Client: The target is a bacterial type II toxin-antitoxin system PemK/MazF family toxin.

Target sequence: MPIPKRGEIWLADLGFAAKTRPVLILNTPFSDSDYALYTVVPHTTSTRNSAFMVTLSVTGLKPGSFNIQGLTAVSPTVFIRKLGKLQPNQMELIEISVKKMAWVPVIFCVIRNSI

Starting minibinder: SGESFNVVVLRAEGGVFEPEVTPVATLREALELLERYRREMKDLSSFSRRRLERLIEEVKEELQ

Predicted complex (target, then binder):
């Protein structure tokens, strides 16, 4: 199974309810131990007027936006299949919005682990 | 079930989000830790605080 890479879009099972949606991979694991975490941004077709909704046209993806404020960490077990990847100029737009949000120092997540 | 959980705090350092991971055995333990963060982390931005409150609500709903 291919390893998710930065800039790729994967179908993923997020949250505690079985919410399946596309996510953009921001960082590959930087685990300082054996634990692998991916930082991802979810995609939504329910676009809102927000400085942190980045609307992009991506081949193979329904029209919609990346919700930067939905940025979260996930385990590799949530990824179902690769849907595509962003072009470098599209990734630049995402990164600009993430940097604006990253002046906000803390994001909280709970990750469910399968046994 | 055979579930366990990681409670993750992502901090932006040098333009990169760095994880701090606390493993817990149950979702209720995850909730207790999140509520401790809400009490103890006094200088959270309004965005971070709203994000924490939403996460606490989501975990409470899952526990019902």
């Amino acid at each position: 199974m291919p390893i998710p890479k930065r800039g790729e879009i994967w179908l993923a099972d997020l949250g505690f309810a079985a919410k399946t949606r596309p996510v953009l991979i921001l960082n590959t694991p930087f685990s300082d131990s054996d634990y692998a975490l991916y930082t991802v941004v979810p995609h939504t077709t329910s676009t809102r007027n927000s400085a942190f909704m980045v609307t992009l046209s991506v081949t193979g993806l329904k029209p919609g936006s990346f919700n930067i404020q939905g940025l979260t960490a996930v385990s590799p077990t949530v990824f179902i299949r690769k849907l595509g990847k962003l072009q470098p100029n599209q990734m630049e737009l995402i990164e600009i919005s993430v940097k604006k949000m990253a002046w906000v120092p803390v994001i909280f997540c709970v990750i469910r682990n399968s046994i | 079930s055979g579930e366990s959980f990681n409670v993750v705090v992502l901090r932006a350092e040098g333009g990169v989000f760095e994880p701090e991971v606390t493993p817990v055995a149950t979702l209720r333990e995850a909730l207790e830790l999140l509520e401790r963060y809400r009490r103890e982390m006094k200088d959270l931005s309004s965005f971070s605080r709203r994000r924490l409150e939403r996460l606490i609500e989501e975990v409470k709903e899952e526990l019902q």

Consultant: Every structure and outcome here is computed rather than measured, with each effect inferred by comparing predicted interfaces.

Client: The first mutant changes the binder's alanine 30 to leucine and serine 48 to glycine. Ala30 rests on target Val110, while Ser48 touches target Val106 and hydrogen bonds to its backbone. Does this do anything to binding at all?

Consultant: Yes, it is predicted to weaken it, and no reliable bound arrangement emerges. Leucine may crowd a small space, or glycine may destabilize the binder's second helix, but the two effects can't be separated.

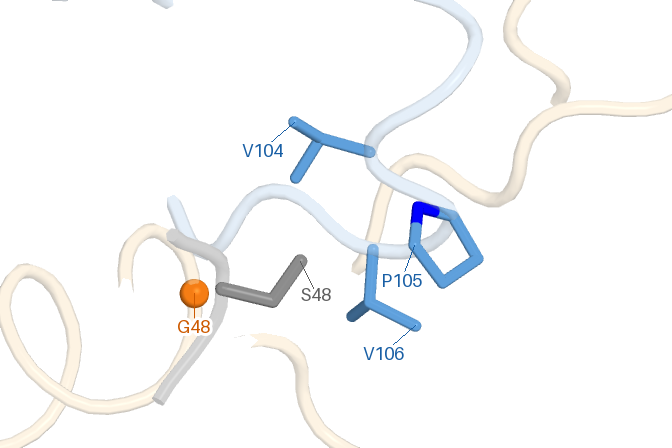
Serine 48 to glycine near target Val104, Pro105 and Val106, with the old side chain gray, the new orange and the target's residues blue. Dashes in these pictures mark polar contacts in a single prediction; a bond that most other predictions lack is treated as absent in the text.

Client: What would you expect from valine 16 to isoleucine with serine 48 to asparagine? The binder's Val16 only grazes target Asn27, and Ser48 has that bond to target Val106.

Consultant: Expect weaker binding, likely. The complex is again too uncertain to read contacts from, so neither change can be singled out.

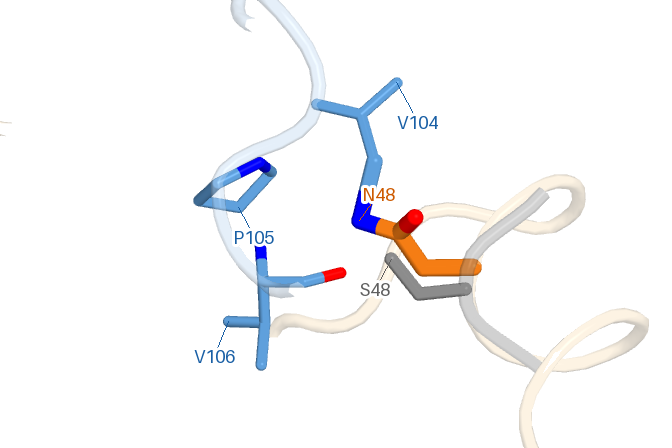
Serine 48 to asparagine, beside target Val104, Pro105 and Val106.

Client: Glu3 forms a salt bridge with target Arg112, and the binder's Tyr37 lies against target Phe108. With glutamate 3 to glutamine and tyrosine 37 to histidine, would the binder lose grip?

Consultant: Yes, its predicted grip loosens, with no dependable placement on the target. Glutamine removes a charge and histidine offers a smaller, more polar ring; either might matter.

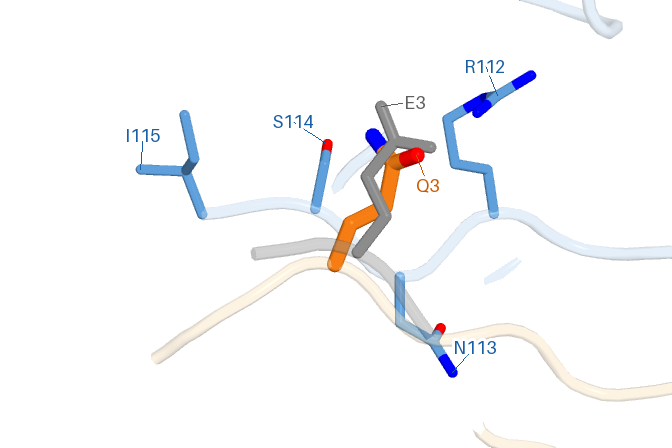
Glutamate 3 to glutamine, with target Arg112, Asn113, Ser114 and Ile115.

Client: Does binding survive arginine 11 to aspartate with tyrosine 37 to tryptophan intact? Arg11 just brushes target Pro105 and Val106, and Tyr37 meets target Phe108.

Consultant: No, it is predicted to weaken, and the binding geometry is unresolved. Aspartate is poorly suited to a strand, and tryptophan may be too bulky, though both explanations are guesses.

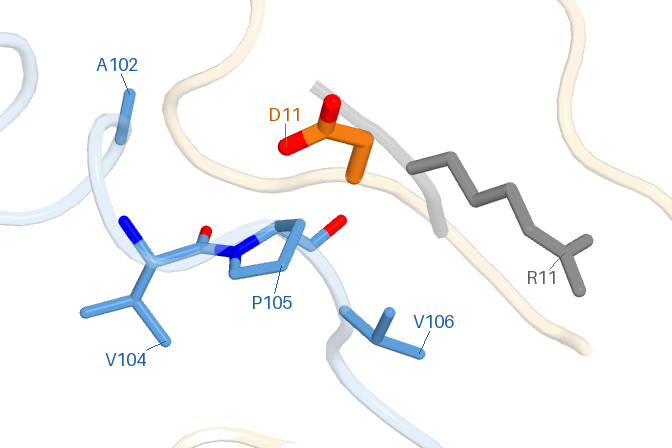
Arginine 11 to aspartate, overlaid on the earlier design's pose, near target Ala102, Val104, Pro105 and Val106.

Client: Ala12, in the binder's first strand, touches target Ala102 and makes a backbone hydrogen bond with target Pro105. Relative to the parent sequence, is alanine 12 to asparagine tighter or looser?

Consultant: Much tighter, by prediction. Asn12 keeps the backbone bond, nestles against target Pro105, and adds hydrogen bonds to the backbone of target Met101 and Val104. Its amide probably satisfies polar groups where the target's helix gives way to a loop, which a methyl cannot do. This becomes the parent sequence.

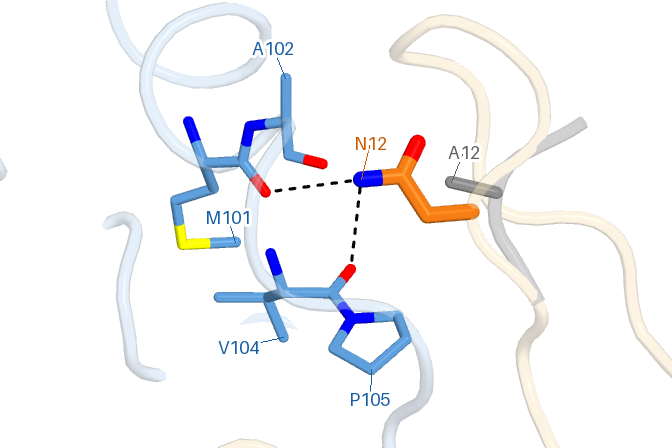
Alanine 12 to asparagine, among target Met101, Ala102, Val104 and Pro105.

Client: Leu10 contacts target Thr72, Ala73, Ile107 and Cys109, pairing backbones with Ile107. Arg51 hydrogen bonds to the backbone of target Gln69 and Leu71. Does leucine 10 to tyrosine with arginine 51 to aspartate lose affinity?

Consultant: Yes, a great deal of predicted affinity is lost, and no trustworthy complex remains. Tyrosine may overfill leucine's space, while aspartate lacks arginine's reach and its ability to donate hydrogen bonds to carbonyls.

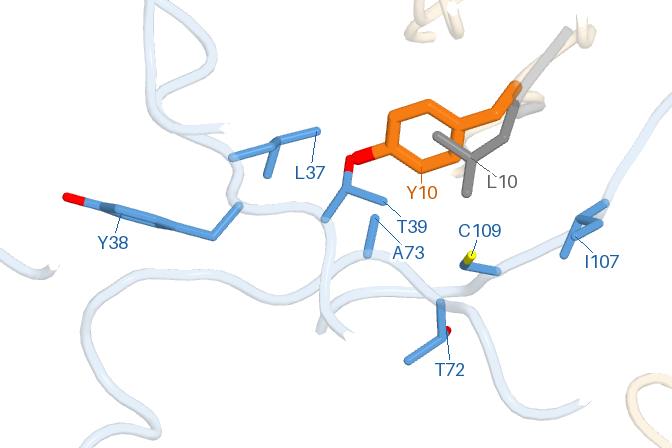
Leucine 10 to tyrosine, overlaid on the earlier design's pose, with target Thr72, Ala73, Ile107 and Cys109.

Client: Phe47, in the binder's second helix, leans on target Gln69 and Val104. Does phenylalanine 47 to tyrosine affect binding at all?

Consultant: Yes, it weakens modelled binding. Yet Tyr47 keeps both neighbors, reaches target Trp103, and hydrogen bonds to the backbone of target Gln69. The contacts don't explain the loss.

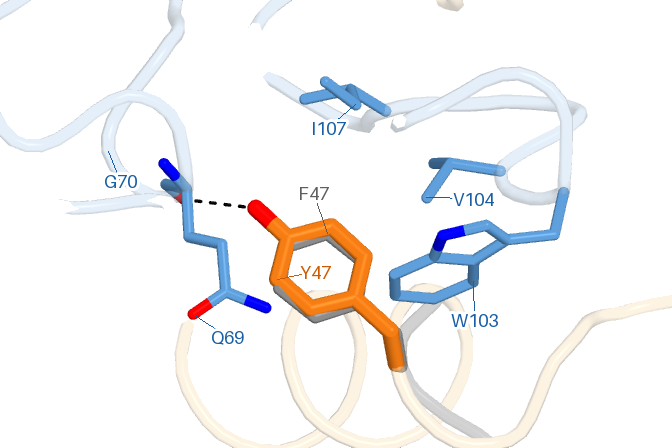
Phenylalanine 47 to tyrosine, near target Gln69, Trp103 and Val104.

Client: What would you expect from leucine 27 to lysine? The binder's Leu27, in its first helix, sits against target Phe16.

Consultant: Probably weaker binding, going by the prediction. Lys27 gives up that contact and puts a positive charge near target Arg112. Repulsion and lost hydrophobic packing are both plausible causes.

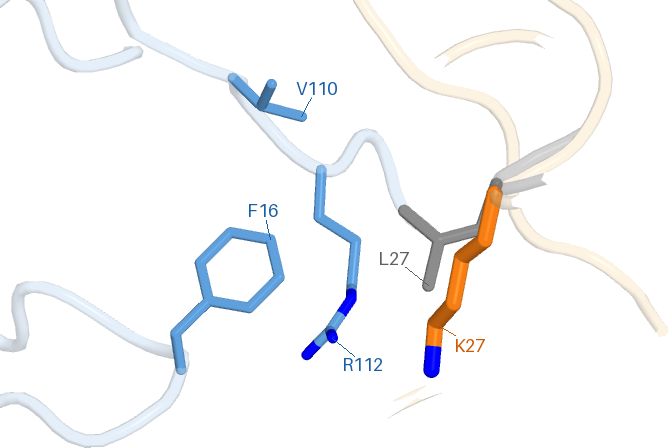
Leucine 27 to lysine, with target Phe16, Val110 and Arg112.

Client: The binder's Val16 skims target Asn27, and Glu58 skims target Phe16. Would valine 16 to leucine with glutamate 58 to lysine cost any grip?

Consultant: Yes, the grip is expected to loosen. Leu16 still only skims target Asn27, and Lys58 finds no lasting partner. Such marginal contacts give no clear reason.

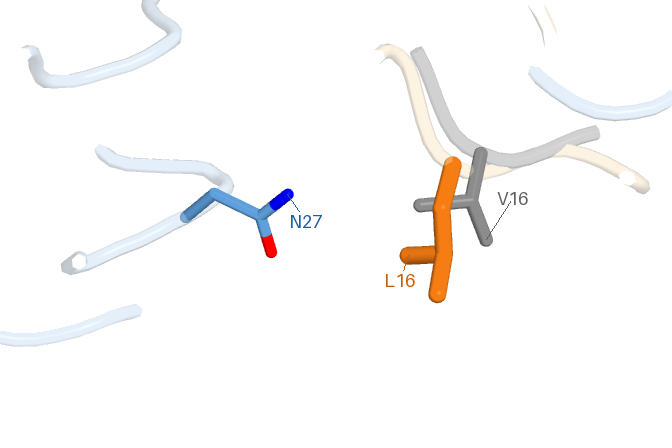
Valine 16 to leucine, beside target Asn27.

Client: Phe5 lies on target Val110 and Arg112, and Asn6 pairs its backbone with target Ile111. Does binding survive phenylalanine 5 to tryptophan with asparagine 6 to leucine?

Consultant: Yes, and it is predicted to improve. Trp5 keeps both contacts and extends to target Phe16 and Ile111. Leu6 keeps the backbone bond and adds packing with target Tyr35 and Asn113. Broader hydrophobic coverage seems to outweigh a lost salt bridge between binder Glu62 and target Arg112, though the credit can't be divided. Both changes enter the parent sequence.

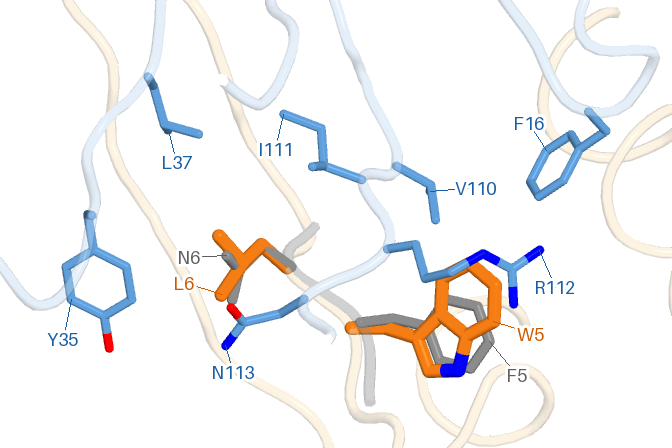
Phenylalanine 5 to tryptophan and asparagine 6 to leucine, with target Phe16, Tyr35, Val110, Ile111, Arg112 and Asn113.

Client: Asn12 hydrogen bonds to the backbone of target Met101, Val104 and Pro105. Is asparagine 12 to alanine tighter or looser than the parent sequence?

Consultant: Looser, in the prediction. Ala12 returns to target Ala102 and keeps only the backbone bond to target Pro105. That supports the idea that the amide's two hydrogen bonds are what help here.

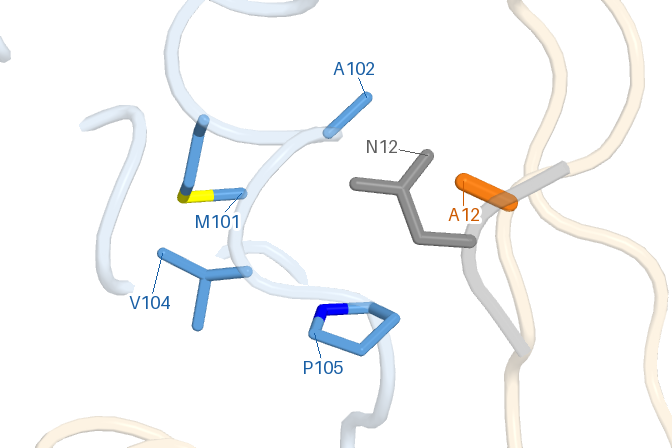
Asparagine 12 to alanine, among target Met101, Ala102, Val104 and Pro105.

Client: Leu6 touches target Tyr35 and Asn113, while Phe47 now touches target Gln69, Trp103 and Val104. Does leucine 6 to tryptophan with phenylalanine 47 to serine lose affinity?

Consultant: Yes, computed affinity falls. Trp6 adds target Ala36 and Leu37, but Ser47 retains only target Trp103, now with a hydrogen bond to its backbone. Binder Ser4 also loses a hydrogen bond to target Asn113. Removing the ring at 47 may cost more than tryptophan adds, although neither change is isolated.

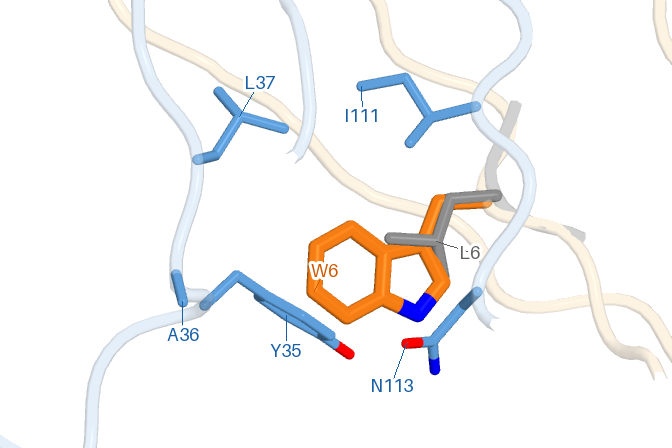
Leucine 6 to tryptophan, near target Tyr35, Ala36, Leu37, Ile111 and Asn113.

Client: Leu34 rests on target Val110, and Leu55 spans target Phe108, Cys109 and Val110. Do leucine 34 to tyrosine and leucine 55 to histidine do anything to binding?

Consultant: Yes, they are predicted to weaken it greatly. Tyr34 adds target Phe108 and hydrogen bonds to the backbone of target Cys109 and Val110, while His55 holds only target Phe108. Two larger, more polar side chains may fit badly where the binder's helices enclose this hydrophobic strand.

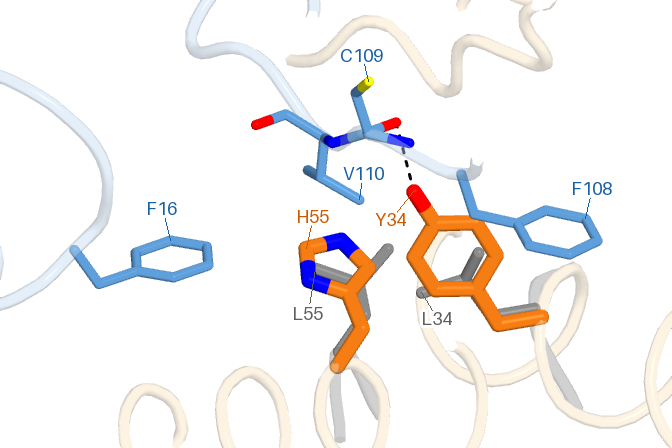
Leucine 34 to tyrosine and leucine 55 to histidine, around target Phe108, Cys109 and Val110.

Client: What would you expect from leucine 55 to valine alone, given Leu55's contacts with target Phe108, Cys109 and Val110?

Consultant: Expect roughly unchanged binding, so the parent sequence stays. Val55 only just reaches target Phe108 and Val110. A smaller hydrophobic residue seems tolerated, which suggests the previous mutant suffers from more than lost packing at 55.

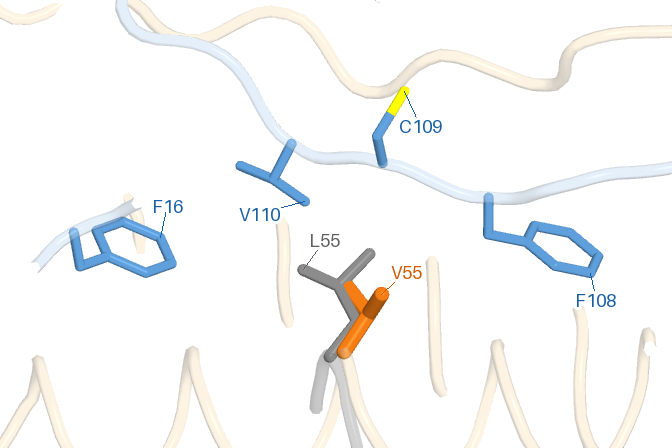
Leucine 55 to valine, near target Phe108, Cys109 and Val110.

Client: Trp5 covers target Phe16, Val110, Ile111 and Arg112, and Ser48 still bonds to the backbone of target Val106. With tryptophan 5 to glutamate and serine 48 to glutamate, would the binder lose grip?

Consultant: Yes, its predicted grip loosens sharply. Glu5 forms a salt bridge with target Arg112 but abandons the other three residues. Glu48 keeps a bond to the target's Val106 backbone and shifts its packing to target Pro105. A charge pair probably cannot replace the ring's coverage, though a charge at 48 may also hurt.

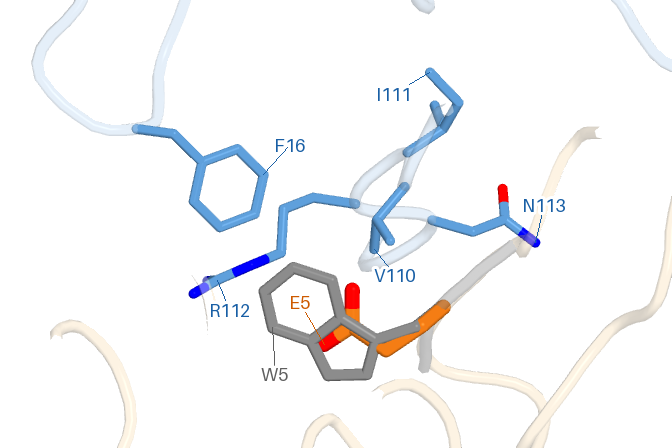
Tryptophan 5 to glutamate, with target Phe16, Val110, Ile111 and Arg112.

Client: The binder's Val16 has no persistent target contact at this point. Does binding come through valine 16 to arginine intact?

Consultant: Yes, intact as modelled, with no gain to carry forward. Arg16 merely brushes target Phe30, so it probably stays mostly in solvent.

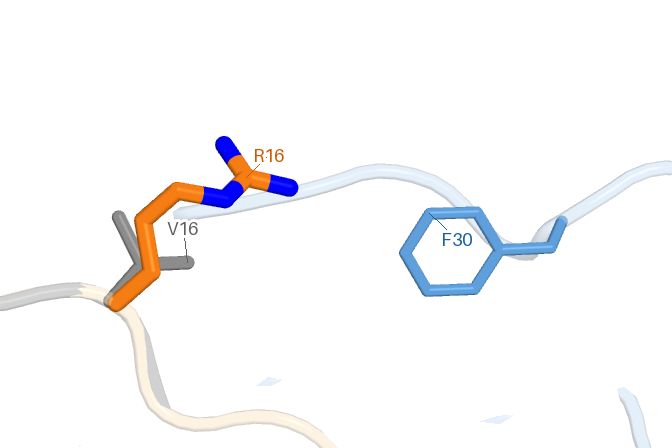
Valine 16 to arginine, beside target Phe30.

Client: Is serine 48 to methionine tighter or looser? Ser48 has its packing and hydrogen bond with target Val106.

Consultant: Neither; predicted affinity about matches the parent sequence, which is retained. Met48 loses the bond and lies against target Val104 and Pro105 instead, perhaps an even trade. That bond therefore looks dispensable, and the earlier paired losses can't simply be blamed on removing serine.

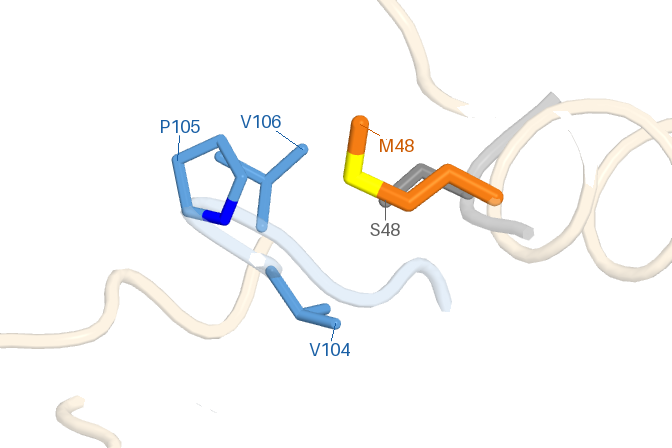
Serine 48 to methionine, near target Val104, Pro105 and Val106.

Client: Val9 touches target Val106 and Phe108, while Glu18 has no stable target partner. Does valine 9 to isoleucine with glutamate 18 to histidine lose affinity?

Consultant: No, it gains predicted affinity, and both changes are kept. Ile9 meets the same residues with a slightly larger side chain. His18 settles against target Phe30, as do binder Val16 and Pro19. Fuller packing at either site could account for the gain.

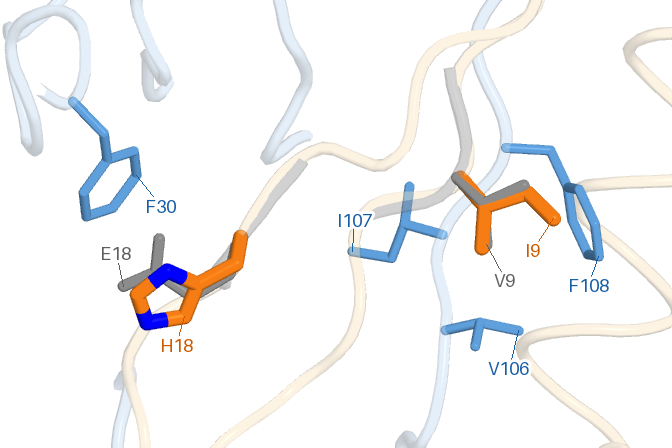
Valine 9 to isoleucine and glutamate 18 to histidine, with target Phe30, Val106, Ile107 and Phe108.

Client: Which design is best overall?

Consultant: That last mutant, carrying Trp5, Leu6, Ile9, Asn12 and His18. Its interface is confidently modelled, and its predicted binding is far stronger than the starting design's.

Final sequence: SGESWLVVILRNEGGVFHPEVTPVATLREALELLERYRREMKDLSSFSRRRLERLIEEVKEELQ

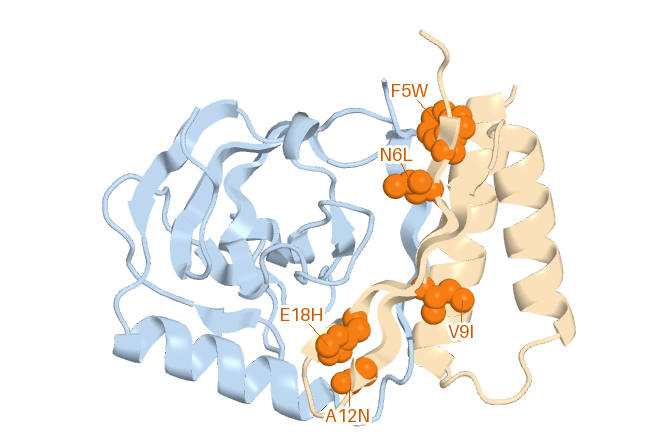
The whole final complex, with the target pale blue, the binder pale orange and side chains that differ from the start as orange spheres.

Client: So what does this target want from a binder?

Consultant: The predictions favor a strand pairing with the target from Pro105 to Asn113, through the backbone of binder positions 4, 6, 8, 10 and 12. The clearest side-chain preference is asparagine at 12, bonding to the backbone of target Met101 and Val104. Tryptophan at 5 with leucine at 6 is favored, as is isoleucine at 9 with histidine at 18, each supported as a pair.

From the helices, they favor leucine at 27 against target Phe16 and phenylalanine at 47 beside target Val104. Leu34, Tyr37 and Leu55 cover target Phe108 and Val110, while Leu10 and Arg51 hold the region around target Leu71 to Ala73. These look worth keeping, though the evidence comes from paired changes. Arginine at 16, methionine at 48 and valine at 55 are each tolerated.

The predictions argue against lysine at 27, near target Arg112, and against trading hydrophobic coverage for polar or charged groups. An added hydrogen bond or salt bridge is not enough by itself: even tyrosine at 47, which gains a bond and keeps its neighbors, is predicted to bind less well.